Interviewer: The most distinctive residue at this site is the serine of an Asp-Ser-Leu motif, where acyl carrier proteins typically bear their phosphopantetheine arm. Our target is a bacterial acyl carrier protein, and the binder is an antibody Fv.

The target sequence is: MSSKETIRSFFGPELENNRVENGDSLLMAGIIDSLKMMDLITFLEKEFDVSIGDDELMPENFDSIEAIDAFILEKKAA

The starting design is: VH: QVQLVQSGSELKKPGASVRISCKASGYKSTKYLSNWVRQAPGQGLEWMGWIDSVFGIPTYAQAFTGRFVFSLDTSVNTAYLQINSLEAGDTAVYYCARARHGERVGMAYWGQGTLVTVSS VL: QSALTQPPSASGSPGQSVTISCTGTSSDIGGYDYVSWYQQHPGSAPKLIIYEVSKRPSGVPDRFSGSKSGNTASLTVSGLQAEDEADYYCSSLTSGNKIVFGGGTKLTVL

This is the structural model for those sequences.
């Protein structure tokens, strides 16, 4: 299973129901809220066995499936 | 060691605005929800909403959509509540609160409360 | 606005047990294991005494216990002491990813 497929699974059927593509903004699509953002961070740390630091908590890292995937791939290569 | 310290009490006229600050010290987490809770005199606790530290997305309880604005300055670990177009019914104690690191929704840390009195 | 129902008052004698109920719906207490209980003495901020239904923060005595069944959460205070006289509030996560409080229960120790 690709990392993008794993990341999409966190959001469930809401992505398909709202026709959200991997490059689309999750904020603009109304997919993410305050609680879901915190849950997303927890999910990513557990699922990919990474630690997300303070200086990495920037909106551009988490606002699309593609951005999240690129961030995770970069974390795992380090 | 965690402290949430709020700005002092406010006496305001109807129609004015107020901004309450809540500065955290000793709080180590950078991924958190900053809660706001209202308590009118002699009344129970009312969850107003929260704002996240990552995107700064506010979530408001339905009764607090409109005149209430949350913001967060993570560089100084300070949350803000602004109340616009104050009404007499806004007279209350306002609390900020946060969960422990790694905990989701249980509000373990509370500010001392800020009394806002709206009177003509 | 309270979506969770608590009795407005409860009482017990020193050394006895009191249970405070908190009733919601399948969209809050029934659907999520994120029930908290708060104790508030007059003039003070609330204090978290139970989180995630039944967990106690460090420093909270084990005579405070929490549980739930269906849509009803319960706080039990055993071995009642005078300092337990306070207002108690339950809260729950909701399906809307928001928090709701109960209306509060004034506990009197007779």
């Amino acid at each position: 299973m690709s990392s993008k497929e794993t990341i999409r699974s966190f959001f469930g059927p809401e992505l398909e129901n709202n026709r959200v593509e991997n490059g689309d903004s999750l904020l603009m699509a109304g997919i993410i809220d305050s609680l879901k953002m915190m849950d997303l961070i927890t999910f990513l740390e557990k699922e990919f066995d990474v630690s997300i630091g303070d200086d990495e908590l920037m909106p551009e890292n988490f606002d699309s499936i593609e951005a999240i995937d690129a961030f995770i791939l970069e974390k795992k290569a380090a | 060691q965690v402290q949430l310290v709020q700005s002092g009490s406010e006496l305001k006229k109807p129609g004015a605005s107020v901004r309450i600050s809540c500065k955290a010290s000793g709080y180590k987490s950078t991924k958190y929800l900053s809660n706001w809770v209202r308590q009118a005199p002699g009344q129970g606790l009312e969850w107003m909403g929260w704002i996240d530290s990552v995107f700064g997305i506010p979530t408001y309880a339905q009764a607090f959509t409109g005149r209430f604005v949350f913001s967060l300055d993570t560089s100084v670990n300070t949350a803000y509540l602004q109340i616009n177009s104050l009404e007499a019914g806004d007279t209350a104690v306002y609390y900020c609160a946060r969960a422990r690191h790694g905990e989701r929704v249980g509000m373990a840390y509370w500010g001392q409360g800020t009394l806002v009195t709206v009177s003509s | 606005q309270s979506a969770l129902t608590q009795p407005p008052s409860a009482s017990g004698s020193p050394g006895q047990s009191v249970t405070i109920s908190c009733t919601g719906t399948s969209s809050d207490i029934g659907g999520y294991d994120y029930v908290s209980w708060y104790q508030q003495h007059p003039g003070s901020a609330p204090k978290l005494i139970i989180y995630e239904v039944s967990k106690r923060p460090s420093g909270v005595p084990d005579r405070f216990s929490g549980s739930k069944s269906g849509n009803t959460a319960s706080l039990t205070v055993s071995g009642l002491q005078a300092e337990d006289e306070a207002d108690y509030y339950c809260s729950s996560l909701t399906s809307g990813n928001k928090i709701v409080f109960g209306g509060g229960t004034k506990l009197t120790v007779l």

How do they meet?

Designer: Every structure and outcome here is computed, and none is measured. Numbering is sequential along each chain, with H: and L: marking the antibody's heavy and light chains and target residues left unprefixed. That serine, Ser34, lies between Asp33 and Leu35, followed by the helical Met37 and Met38. CDR-H2 covers Ser34 and Met37, CDR-H1 reaches from Met38 to Asp54, and CDR-H3 and CDR-L3 meet at Leu35.

Interviewer: What happens with H:F55L/H:V105T?

Designer: It is predicted to impair binding severely. In CDR-H2, H:Phe55 rests against Leu27, Met37, Pro59, Phe62 and Asp63, while H:Val105 in CDR-H3 only grazes Leu35. The candidate has no reliable pose. Leucine may be too small to replace the ring, though the two mutations cannot be judged separately.

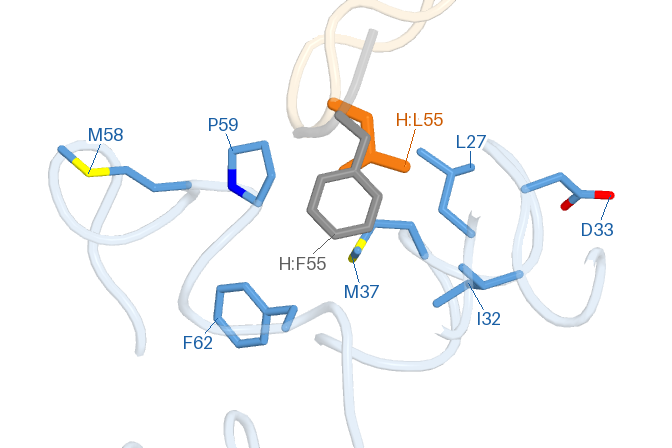
H:F55L is shown near Leu27, Met37, Pro59 and Phe62, with the old side chain gray, the new one orange and target residues blue. Here and below, any dashes link polar atoms that lie close in one sampled model; the text goes by what most predictions agree on, which may be fewer bonds.

Interviewer: And H:L33M/H:I57V?

Designer: The modelled interface deteriorates sharply, leaving no trustworthy placement. H:Leu33 in CDR-H1 originally contacts Ser34, Leu35 and Met38. H:Ile57 in CDR-H2 lies against Leu27 and Asp33, its backbone hydrogen-bonded to Ser34. Both mutations look conservative, but methionine is more flexible and valine shorter, and either might loosen the fit.

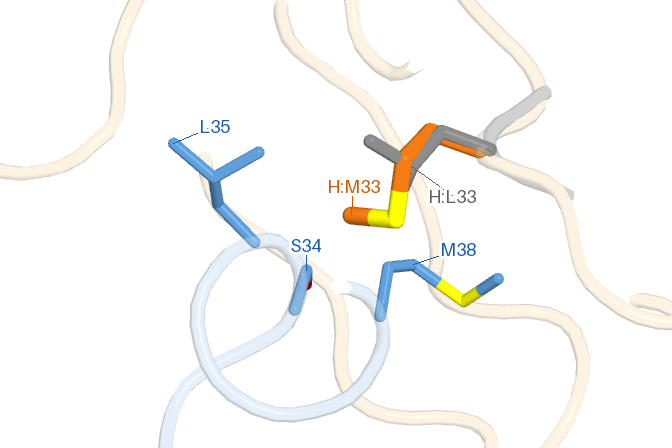
H:L33M is laid onto the earlier pose beside Ser34, Leu35 and Met38.

Interviewer: How about H:Y32N/H:I57G?

Designer: That is expected to hurt badly. H:Tyr32 in CDR-H1 merely brushes Met38, although its ring could support the loop. Glycine removes the H:Ile57 side chain that meets Leu27 and Asp33, and may make CDR-H2 floppier. Without a dependable pose, both explanations are inferences.

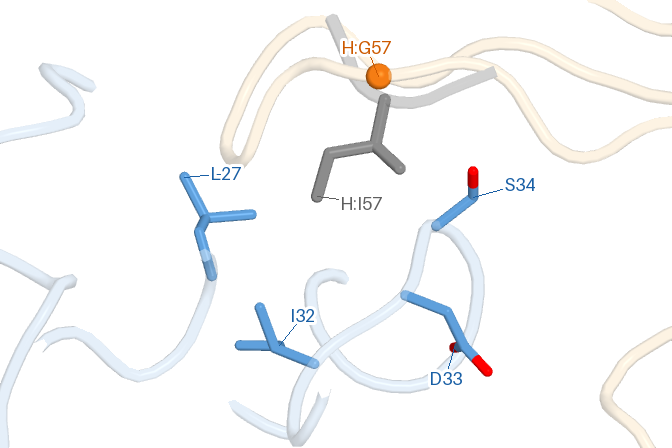
H:I57G is overlaid on the earlier pose near Leu27, Asp33 and Ser34.

Interviewer: What does H:T30S/H:K31L do?

Designer: It is predicted to improve binding and becomes the running best. In CDR-H1, H:Ser30 keeps threonine's packing and hydrogen bond with Asp54. H:Leu31 retains Met38 and Ile41, but gives up lysine's Leu57 contact, Glu45 salt bridge and hydrogen bond to the Ile52 backbone. Meanwhile Ser34 switches its hydrogen bond from H:Thr59 to H:Asp52, and H:Leu33 loses Leu35. Contacts alone do not explain the gain; perhaps leucine suits the greasy Met38 and Ile41 surface without the cost of desolvating a charge.

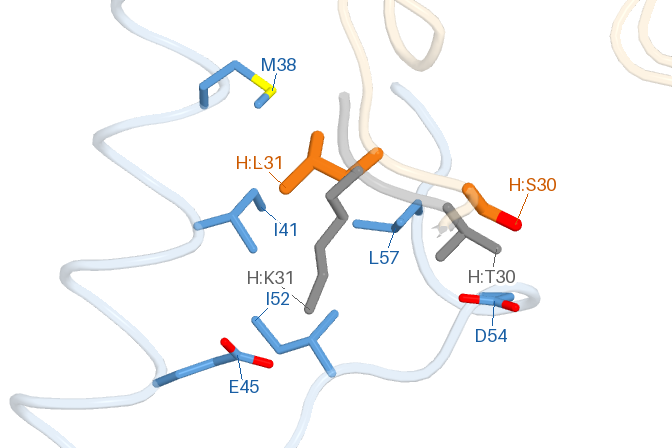
H:T30S/H:K31L is shown with Met38, Ile41, Glu45 and Asp54.

Interviewer: With those carried forward, what about H:T59K/L:L93P?

Designer: This pair is expected to hurt greatly, and no convincing complex emerges. H:Thr59 in CDR-H2 hardly reaches Ser34 in the running best, while L:Leu93 in CDR-L3 sits against Leu35. Proline could distort that light-chain loop, or the long, charged lysine could crowd the interface.

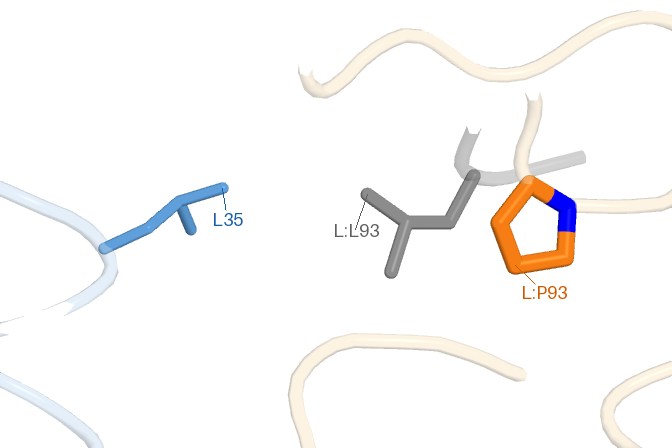
L:L93P is shown beside Leu35.

Interviewer: And H:F55G/L:L93M?

Designer: The modelled interface deteriorates, and the pose shifts. H:Gly55 keeps none of the ring's contacts, and L:Met93 has no steady hold on Leu35. CDR-H1 settles differently: H:Lys28 meets Asp54, and H:Ser29 and the H:Ser30 backbone meet Leu57, but H:Ser30 leaves Asp54 and H:Leu31 leaves Met38. The new contacts apparently do not repay the losses.

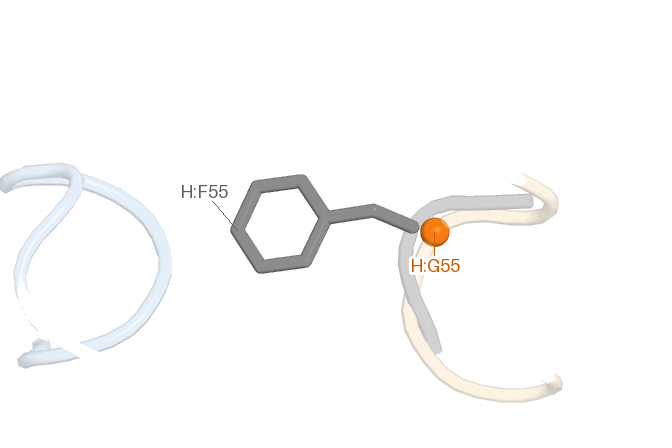
H:F55G is shown with the old binder laid onto the new pose and no target residue close enough to draw.

Interviewer: How does H:D52T/L:L93K fare?

Designer: It is predicted to impair binding. In CDR-H2, H:Thr52 touches Ser34 and Met38 but lacks aspartate's hydrogen bond to Ser34, and neighbouring residues trade some packing. L:Lys93 still lies against Leu35, but puts a charge beside a hydrophobic side chain. Either mutation could be responsible.

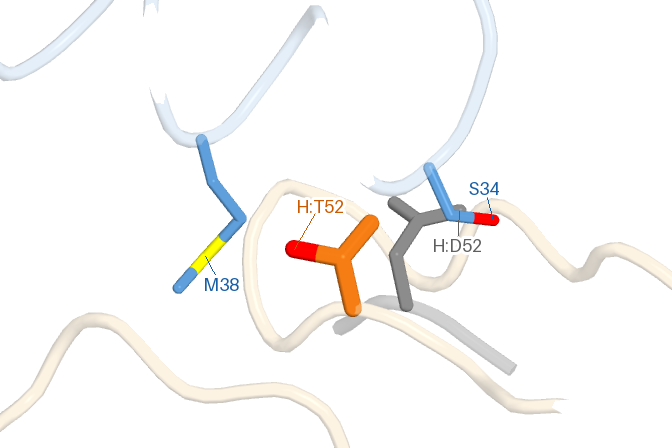
H:D52T is shown with Ser34 and Met38.

Interviewer: What about H:L33A/H:D52Y?

Designer: The modelled interface deteriorates drastically, with no credible pose. Alanine probably cannot cover Ser34 and Met38 as H:Leu33 does, and tyrosine puts a bulky ring where H:Asp52 hydrogen-bonds to Ser34. Shrinking one residue does not necessarily make room for enlarging another.

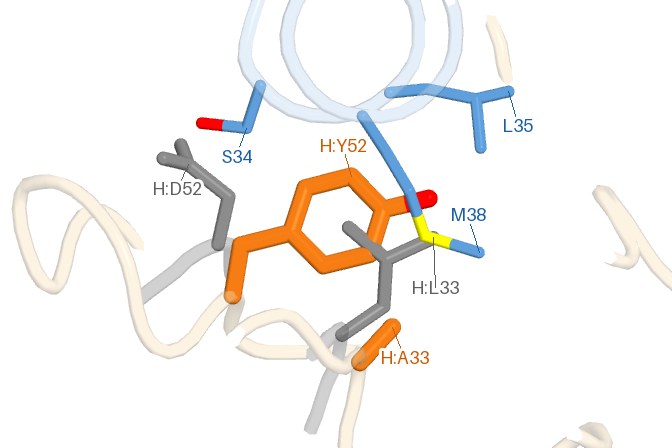
H:L33A/H:D52Y is shown around Ser34, Leu35 and Met38.

Interviewer: And H:F55H/L:N97I?

Designer: It is expected to hurt severely. Histidine keeps a ring, but a smaller, more polar one, where H:Phe55 faces Met37, Pro59 and Phe62. In CDR-L3, L:Asn97 touches Leu35 and hydrogen-bonds to Asp33, a bond that isoleucine's side chain cannot make. Both mismatches are plausible, but the candidate cannot be placed reliably.

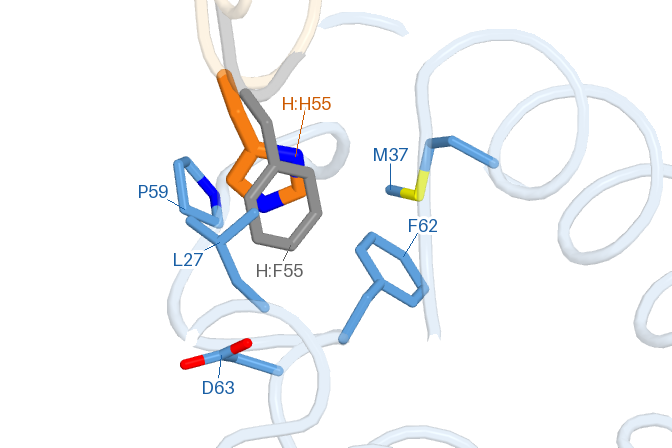
H:F55H is laid onto the earlier pose among Leu27, Met37, Pro59, Phe62 and Asp63.

Interviewer: What comes of H:D52Y/H:F55I?

Designer: This candidate is predicted to impair binding greatly, and its pose is uncertain. Tyrosine again may crowd Ser34, while branched isoleucine lacks the flat face that H:Phe55 presents around Pro59 and Phe62. Hydrophobicity alone may not suffice there, although the accompanying tyrosine clouds that lesson.

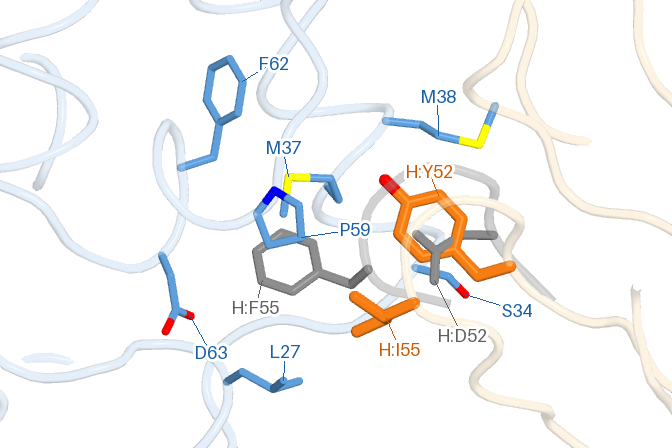
H:D52Y/H:F55I is shown with Ser34, Met37, Pro59 and Phe62.

Interviewer: How about H:E103D/H:R104Y?

Designer: That is expected to hurt. In CDR-H3, H:Asp103 skims Met38 just as glutamate does. H:Tyr104 preserves arginine's packing against Leu35 and Met38, but the salt bridge to Asp39 becomes a hydrogen bond. Losing the charge pairing is the likeliest cause, though it is not isolated.

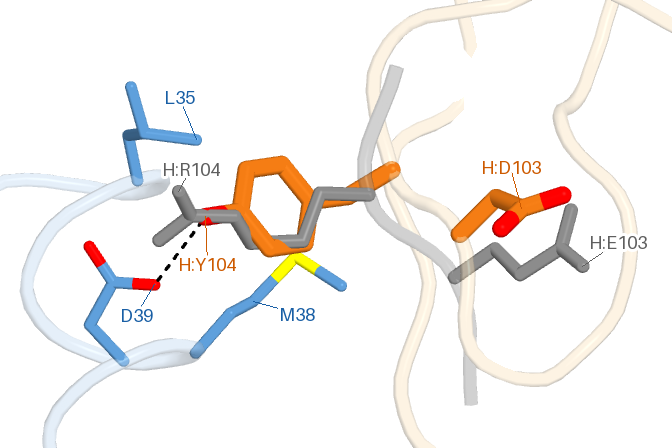
H:E103D/H:R104Y is shown with Leu35, Met38 and Asp39.

Interviewer: And H:D52G/H:I57L?

Designer: The modelled interface improves, making this the running best. H:Gly52 gives up aspartate's hydrogen bond and only brushes Ser34. H:Leu57 keeps the Asp33 contact and the backbone bond to Ser34 but loses Leu27, while H:Leu33 regains Leu35. The contacts offer no clear explanation; removing a charged side chain may let the loops settle more comfortably around Ser34.

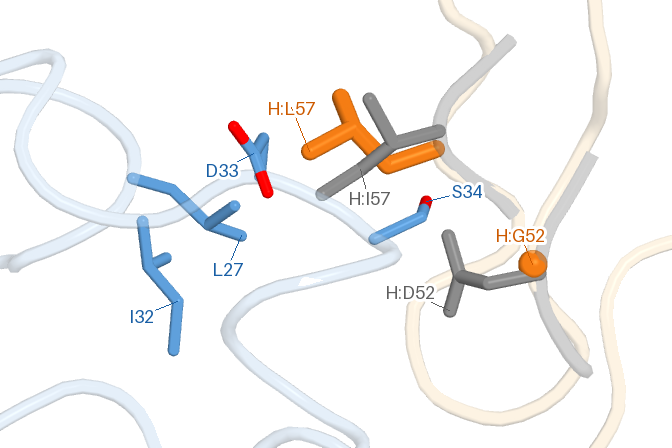
H:D52G/H:I57L is shown with Leu27, Ile32, Asp33 and Ser34.

Interviewer: Building on that, what does H:S30V/H:F55W do?

Designer: It is expected to help, and both mutations join the running best. H:Val30 stays against Asp54 without serine's hydrogen bond. H:Trp55 keeps Met37, Pro59, Phe62 and Asp63, exchanges Leu27 for Met58, and hydrogen-bonds to the backbone of the target's Leu57. Packing against Asp33 passes from H:Leu57 to L:Asn97. The indole's broader face and NH donor plausibly explain the gain, but valine may contribute.

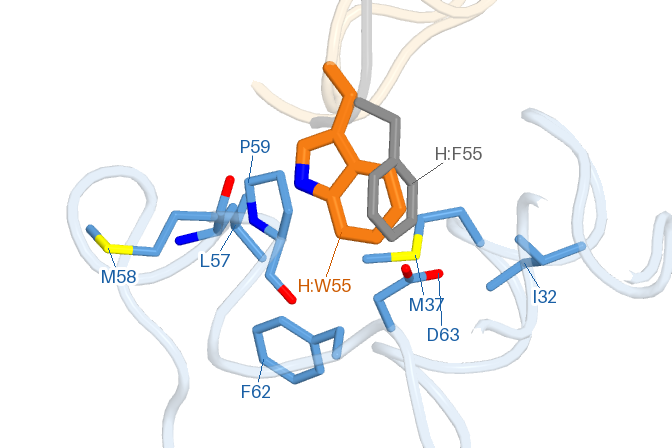
H:F55W is shown among Met37, Leu57, Met58, Pro59, Phe62 and Asp63.

Interviewer: What about H:L57R/L:L93E?

Designer: The modelled interface deteriorates steeply, and no dependable arrangement remains. In the running best, H:Leu57 leans on Leu27 and bonds through its backbone to Ser34, while L:Leu93 meets Leu35. Each mutation brings a charge toward a target leucine, probably a poor match.

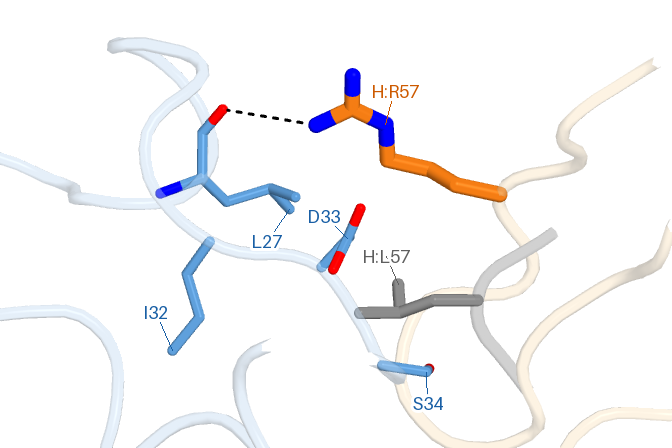
H:L57R is shown near Leu27, Ile32, Asp33 and Ser34.

Interviewer: And H:W55T/H:T59K?

Designer: It is predicted to impair binding severely, with no reliable pose. Threonine seems too small to span tryptophan's patch from Met37 to Asp63. H:Thr59 only grazes Asp33, and any attraction between lysine and that acid fails to rescue the candidate.

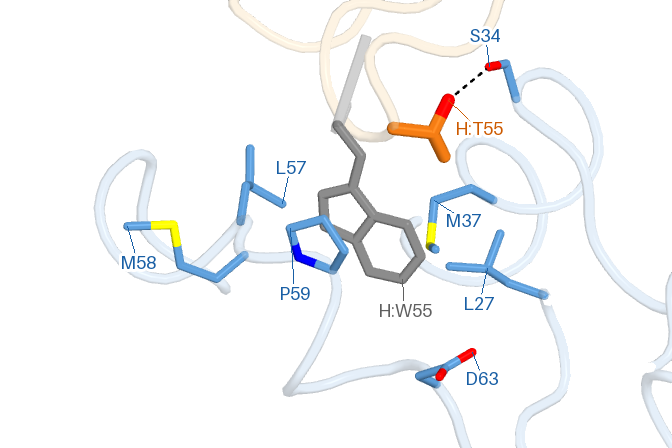
H:W55T is shown with Met37, Leu57, Met58, Pro59 and Asp63.

Interviewer: Which design comes out best overall?

Designer: The one carrying H:T30V/H:K31L/H:D52G/H:F55W/H:I57L. It is predicted to improve binding greatly over the start, with moderate confidence in its modelled interface.

Its sequence is: VH: QVQLVQSGSELKKPGASVRISCKASGYKSVLYLSNWVRQAPGQGLEWMGWIGSVWGLPTYAQAFTGRFVFSLDTSVNTAYLQINSLEAGDTAVYYCARARHGERVGMAYWGQGTLVTVSS VL: QSALTQPPSASGSPGQSVTISCTGTSSDIGGYDYVSWYQQHPGSAPKLIIYEVSKRPSGVPDRFSGSKSGNTASLTVSGLQAEDEADYYCSSLTSGNKIVFGGGTKLTVL

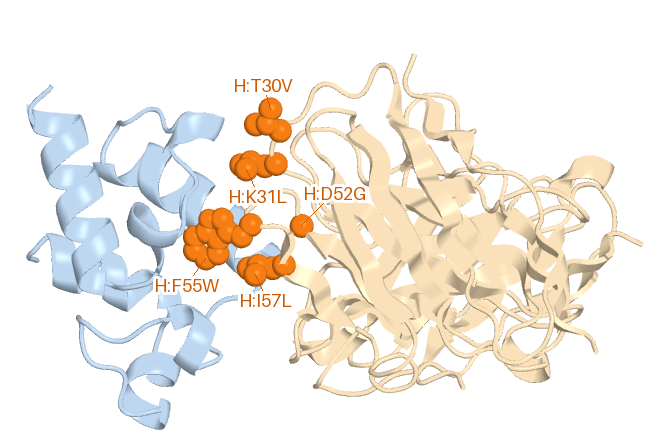
The whole final complex is shown with the target pale blue, the binder pale orange and side chains that differ from the start as orange spheres.

Interviewer: So what does this target want from a binder?

Designer: The predictions favor hydrophobic coverage with a few polar anchors, though paired mutations make individual preferences tentative. They favor a large aromatic, H:Trp55, over Met37, Met58, Pro59 and Phe62, and H:Leu31 against Met38 and Ile41. Around Ser34 they favor tiny H:Gly52 and aliphatic H:Leu57, both hydrogen-bonding to it through their backbones in the final model. H:Leu33, H:Trp50 and L:Leu93 surround Leu35, while positive H:Arg104 pairs with Asp39 and polar L:Asn97 bonds to Asp33. They disfavor shrinking the aromatic at H:55, adding bulk at H:52, shortening H:57, placing charges against Leu27 or Leu35, and giving up the salt bridge to Asp39.